The target is a MAM domain-containing protein from Arthrobacter.

Target sequence: MASTTAHTGTGSALLGLASGTEPLGDSSLSQTITIPATGTTTLSFWYQPHSQEDPCTGNACPYDWMEAQVRTTTGTTLGSLFKLCNNNGTWTQLTADLTAYKGQTITLWYNVHLDGSSPADDTWMYLDDITLTNR

Starting binder sequence: NSELLEKMKKRVEAAFDALEKQLDANGLLNDPNPPEDMRGMTITLKAVQEADGEKVEMPKDIVIPQ

Co-folded model of the target and the binder:
Amino acid sequence: MASTTAHTGTGSALLGLASGTEPLGDSSLSQTITIPATGTTTLSFWYQPHSQEDPCTGNACPYDWMEAQVRTTTGTTLGSLFKLCNNNGTWTQLTADLTAYKGQTITLWYNVHLDGSSPADDTWMYLDDITLTNR
Amino acid sequence: NSELLEKMKKRVEAAFDALEKQLDANGLLNDPNPPEDMRGMTITLKAVQEADGEKVEMPKDIVIPQ
């Protein structure tokens, strides 16, 4: 019964607000790592985005959103992996080739932003099966 | 407000615990033969909740075995 929130049967990480009214704002997880100087480095993760209502305005996300980025260690965005405000509540896999960052220390950053200014919409995201491989 | 901070702390701790357990289950943290280029590296995991001018964070450094 509780396993519906896990991609592989282990518990998933929850970002954002699936119930209740607090706390709003930003919920994030990150991994700061040095990318190997040799080989091919690949990030893979699964995410399941949720919103009780569609908080988008056309293609814009002016209120709540879910996102993943590659950042410098000081929080400057180097690249966006995704940003969504609408969703279908299904597990989606993202893969990214990080080899361009070889020899660099970077932060992989996953976030849900809750504005609270639209009608009391909950927005949340599950993360599971995060893998980093170098070969 | 102390109630808000306590809710933020519980959320951060729960998210961090889930992340760490996933990395264990997927072999990153318990690989007996890590890639040579990653041996001895430090990976910093962090969970953060930021709301209403308050910030709660939980960082942890993990060293990949030699």

All structures and binding effects here are computed, and would take experiments to confirm.

Round 1. Does A15I + A47H + E50K make a stronger binder, a weaker binder, or no change?

Prediction: A much weaker binder. In the parent sequence, helix residue A15 rests against target L29, strand residue A47 grazes target S28 and L29, and E50 pairs backbones with target D26. The variant cannot be placed reliably on the target. Larger side chains may crowd target L29, but no single mutation can be blamed.

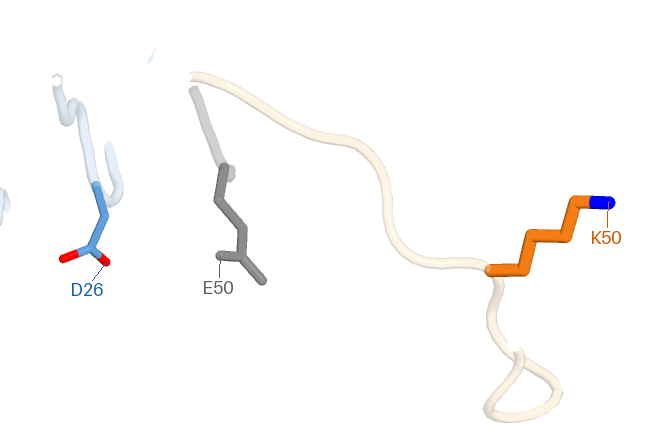
E50K near target D26, with the variant overlaid on the parent's pose; close-ups show old side chains in gray, new ones in orange and target residues in blue. Here and below, any dashes link polar atoms that lie close in one sampled model; only those that persist from model to model count as bonds in the text.

Round 2. Is the binder's L45Y variant affinity-enhancing, affinity-reducing, or neutral?

Prediction: Affinity-reducing. On the binder's strand, L45 lies against target Q31. Tyrosine keeps that contact and adds a hydrogen bond, while binder K7 loses its salt bridge to target E22. The new bond may not repay the cost of fitting a larger ring.

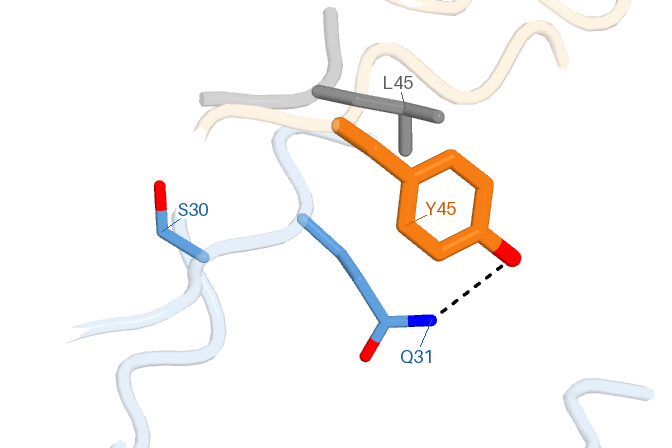
L45Y beside target S30 and Q31.

Round 3. Does K46W disrupt the binder's association with the target?

Prediction: Yes, severely. Either residue makes a backbone hydrogen bond from the strand to target S30. Elsewhere, the binder gains packing at target P36 and N134 but loses contacts at target E22 and P23. A rigid, bulky indole may shift how the binder sits, though the local contacts do not explain so large a drop.

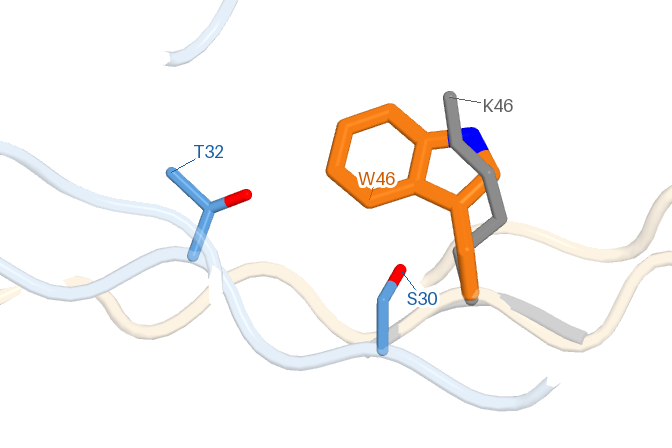
K46W with target S30 and T32.

Round 4. Does N26T leave the binder binding better or worse than the parent sequence?

Prediction: Neither; binding looks about equal. Both small polar residues touch target T131 from the helix, which suggests that either fills the space adequately. The mutation is not kept.

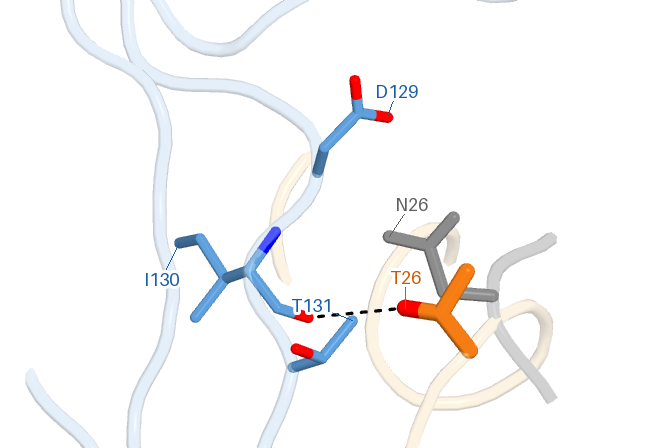
N26T near target D129, I130 and T131.

Round 5. Where does K7F + M41Q + K46R belong: stronger binder, weaker binder, or no change?

Prediction: No change. On the helix, F7 gives up the salt bridge to target E22 and only brushes target L17. On the strand, Q41 stays against target T34 and adds a hydrogen bond to its backbone, while R46 preserves the pairing with target S30. The salt bridge seems dispensable, although opposing effects could cancel. The parent sequence stays.

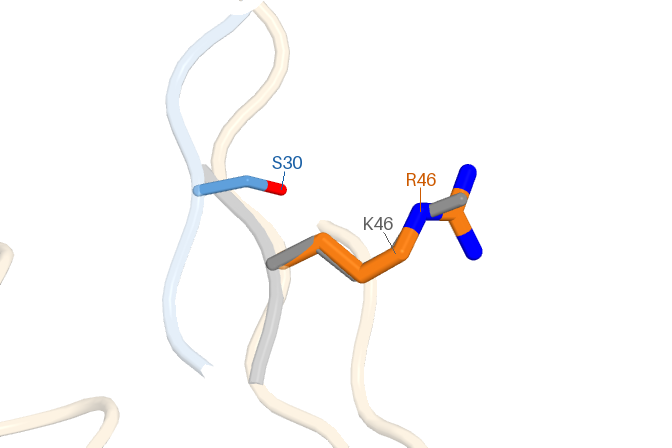
K46R beside target S30.

Round 6. Would you class the binder's L4W variant as affinity-enhancing, affinity-reducing, or neutral?

Prediction: Affinity-reducing. Tryptophan meets target P23 as leucine does, but its helix neighbours M8 and R11 stop packing there, and binder K7 loses its salt bridge. The large ring may displace them, at a cost that new contacts from binder Q22 and D52 do not cover.

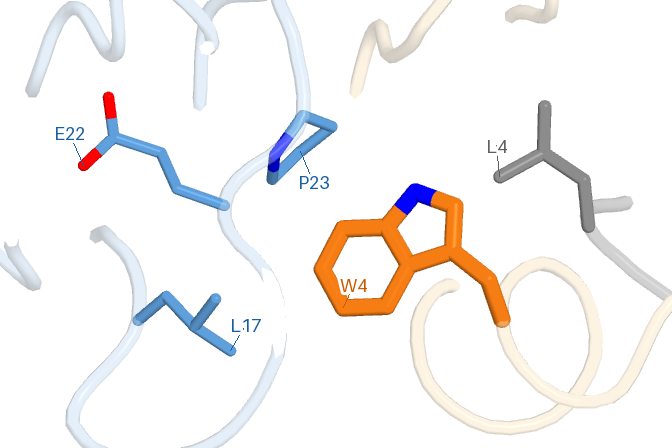
L4W with target L17, E22 and P23.

Round 7. Is the binder's association with the target disrupted by T44S?

Prediction: Yes, association is disrupted. The backbone hydrogen bond to target T32 survives, while binder Q22 trades a hydrogen bond to target L127 for one to target D128. These contacts explain little. Threonine's branched side chain favors a strand conformation, so serine may leave this segment less well ordered.

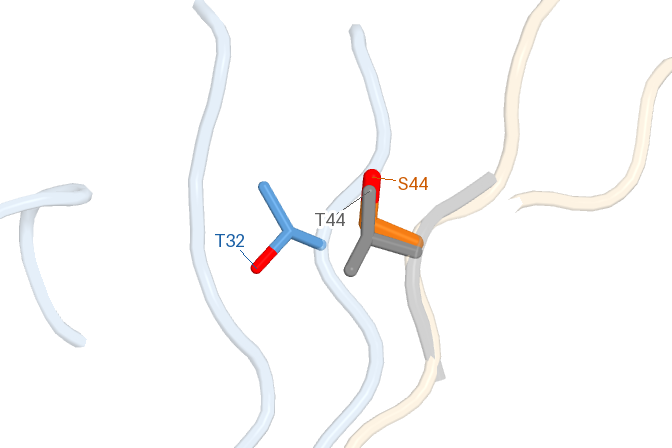
T44S next to target T32.

Round 8. With L19T, does the binder hold the target better or worse than the parent sequence?

Prediction: Worse. Both residues reach target L29 from the helix, but the shorter, more polar threonine probably covers that hydrophobic side chain less well. Binder L4, K7 and M8 also lose contacts, though Q22 and D52 gain some.

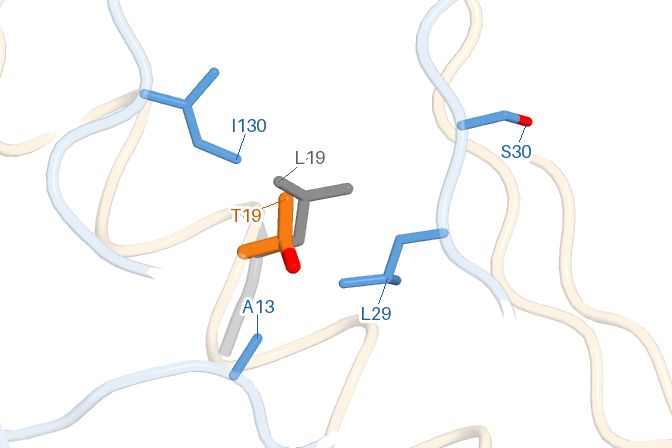
L19T among target A13, L29, S30 and I130.

Round 9. Which bin fits E50I: stronger binder, weaker binder, or no change?

Prediction: Weaker binder. The strand still pairs with the backbone of target D26, but binder L4, K7 and M8 lose their contacts around target E22 and P23. A hydrophobic side chain may be ill suited to this spot beside an aspartate, although the unchanged local bond offers no direct explanation.

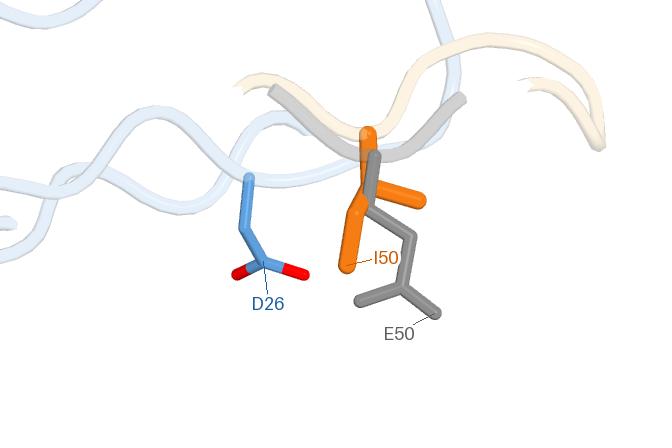
E50I beside target D26.

Round 10. Is the binder's D37E variant affinity-enhancing, affinity-reducing, or neutral toward the target?

Prediction: Affinity-enhancing. From a binder loop, D37 touches target P36 and hydrogen-bonds to target T38. Glutamate keeps these contacts, lies along target A37 and T38 as well, and hydrogen-bonds to their backbones. Binder M38 also settles against target P36. The extra methylene probably lets the same charge reach the target loop more comfortably. D37E joins the parent sequence.

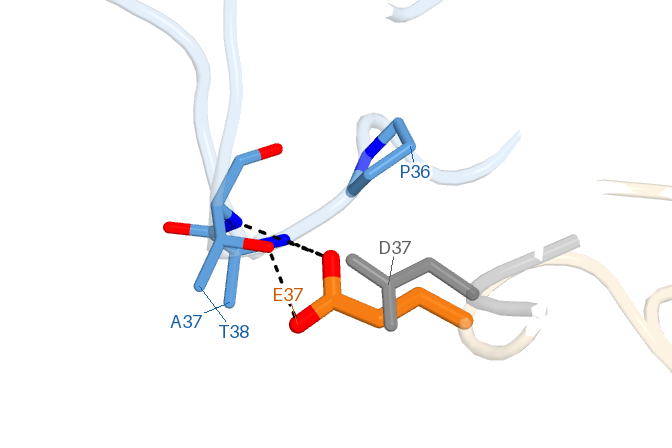
D37E with target P36, A37 and T38.

Round 11. Does R11I disrupt the binder's association with the target?

Prediction: Yes, association is disrupted. From the helix, R11 lies against target L17 and P23 and hydrogen-bonds to the backbones of target G16 and P23. Isoleucine still touches target P23 and gains a backbone bond to target M1, but arginine's hydrogen bonds disappear. A short, nonpolar side chain seems unable to replace its reach and polar tip.

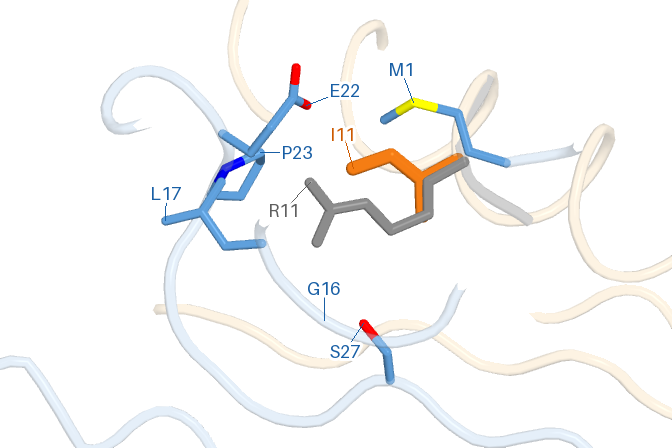
R11I with target M1, G16, L17 and P23.

Round 12. Does A15P + A18P + E37D leave the binder binding better or worse than the parent sequence?

Prediction: Far worse. Binder A15 and A18 sit against target L29 and A13, respectively, whereas P15 only skims target A2 and P18 moves to target S12. Returning to D37 gives up the contacts with target T38. Proline lacks the backbone NH a helix needs, so distortion is likely, but its cost cannot be separated from that of the loop mutation.

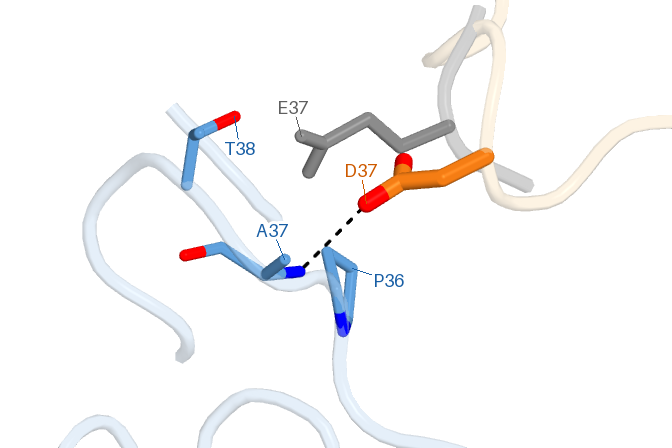
E37D near target P36, A37 and T38.

Round 13. How does A14N + V48D + Q49K sort: stronger binder, weaker binder, or no change?

Prediction: A much weaker binder. Helix position 14 still touches target M1, and strand position 48 still pairs with target S28. Binder K49 loses glutamine's hydrogen bonds to the backbones of target L24 and D26, instead bonding to target P23 and forming a salt bridge with target E22. That rearrangement may hurt, as may aspartate's poor fit to a strand, but neither is tested alone.

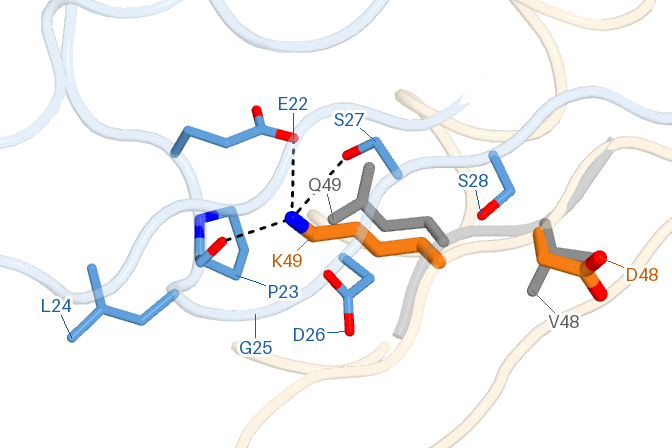
Q49K + V48D along target residues E22 to S28.

Round 14. Does the binder's E50T variant count as affinity-enhancing, affinity-reducing, or neutral?

Prediction: Neutral. Threonine keeps the strand paired with target D26 and adds a side-chain hydrogen bond to that backbone. Binder A51 gains contact with target P23, while binder L4, M8 and R11 lose contacts. Since the similarly branched isoleucine fares worse here, polarity may be what makes threonine acceptable. The parent sequence is unchanged.

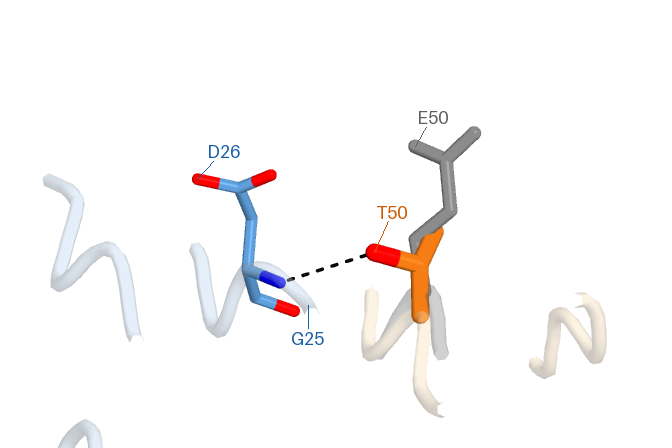
E50T beside target G25 and D26.

Round 15. Does Q22M + E50T + D52N disrupt the binder's association with the target?

Prediction: No, association is promoted. On the helix, M22 exchanges hydrogen bonds to target L127 and D128 for packing across target S12, L127, D128 and I130, and binder L23 also reaches target I130. Binder T50 again adds its bond to target D26. In the following loop, where D52 has no lasting contact, N52 touches target P23 and hydrogen-bonds to the backbone of target L24. Binder L4 and K7 lose contacts. Because E50T alone is neutral, the gain plausibly involves methionine's hydrophobic fit, asparagine's bonds, or both. All three mutations enter the parent sequence.

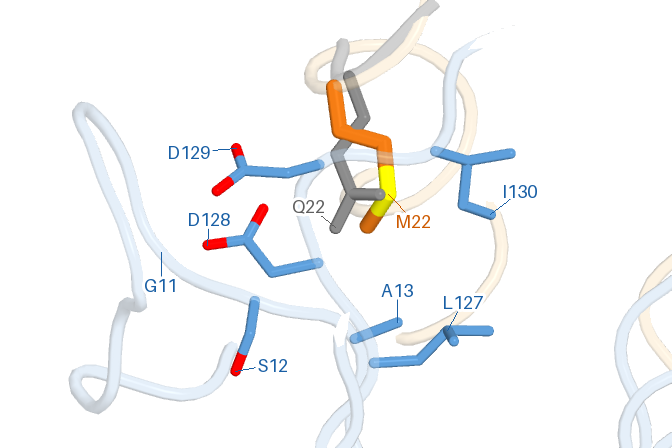
Q22M among target S12, L127, D128 and I130.

Round 16. With L4I + R11Q + M41Q, does the binder bind better or worse than the parent sequence?

Prediction: Worse. Helix position 4 has no persistent target contact either way. Binder R11 rests on target L17, whereas Q11 merely grazes target G16. On the strand, Q41 gains a hydrogen bond to the backbone of target T34 but leaves target I33. Lost packing may be responsible, though this round alone cannot say which loss matters.

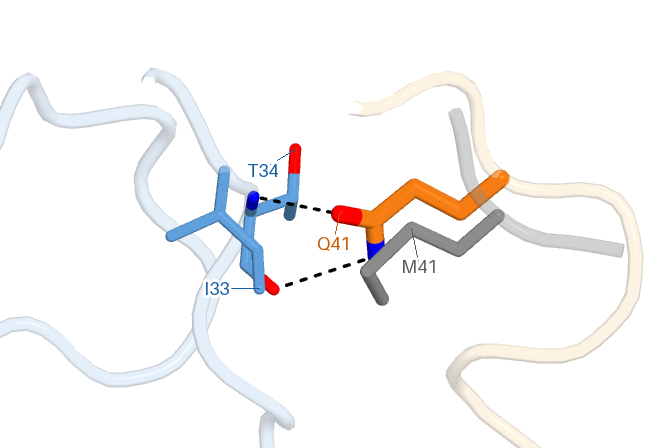
M41Q near target I33 and T34.

Round 17. Does M41Q alone give a stronger binder, a weaker binder, or no change?

Prediction: No change. Methionine lies against target I33 and T34. Glutamine keeps only the latter and bonds to its backbone, while binder M38 takes up contact with target I33. This apparently even trade points to R11Q as the likelier cause of the previous round's decline, since position 4 is off the interface. M41Q is not kept.

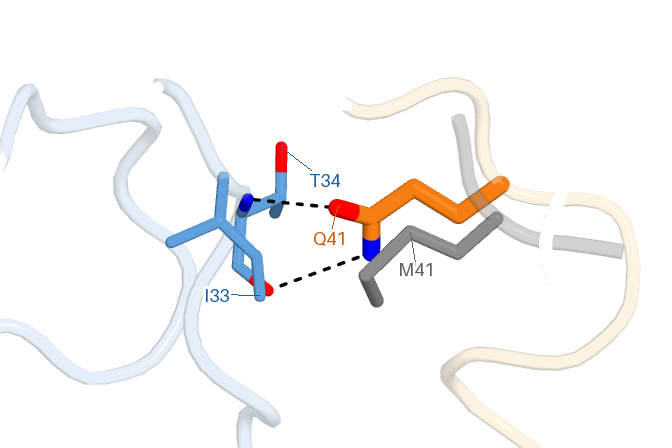
M41Q with target I33 and T34.

Which design is best overall?

Prediction: The one from round 15, which carries Q22M + D37E + E50T + D52N. It is expected to bind better than the starting design, and its interface is modelled with confidence.

Final binder sequence: NSELLEKMKKRVEAAFDALEKMLDANGLLNDPNPPEEMRGMTITLKAVQTANGEKVEMPKDIVIPQ

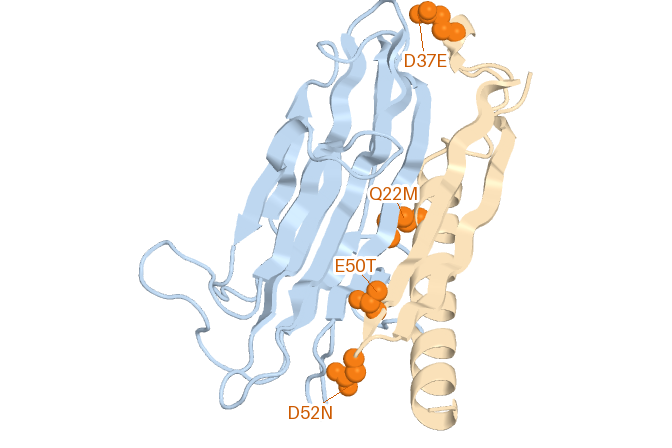
The final complex, with the target pale blue, the binder pale orange and side chains that differ from the start as orange spheres.

What does this target want from a binder?

The predictions favor an extended segment whose backbone pairs through binder positions 44, 46, 48, 50 and 52 with target T32, S30, S28, D26 and L24. Along it, they prefer threonine to serine at 44, leucine to tyrosine at 45, a flexible basic residue to tryptophan at 46, and glutamate or threonine to isoleucine at 50. Position 41 accepts methionine or glutamine.

On the binder's helix, they favor arginine at 11 and leucine at 19, with small alanines at 15 and 18 retained against target L29 and A13. Methionine at 22, near target L127 and I130, and asparagine at 52 are favored as part of a combination. The clearest single gain is glutamate at binder position 37, long enough to engage the target loop from P36 to T38.

The predictions argue against tryptophan at binder positions 4 and 46 and, on evidence from combined mutations only, against helix prolines, added bulk at 15 and 47, and charges at 48 and 49. The salt bridge from binder K7 to target E22 appears expendable, and an extra hydrogen bond does not by itself ensure better predicted binding.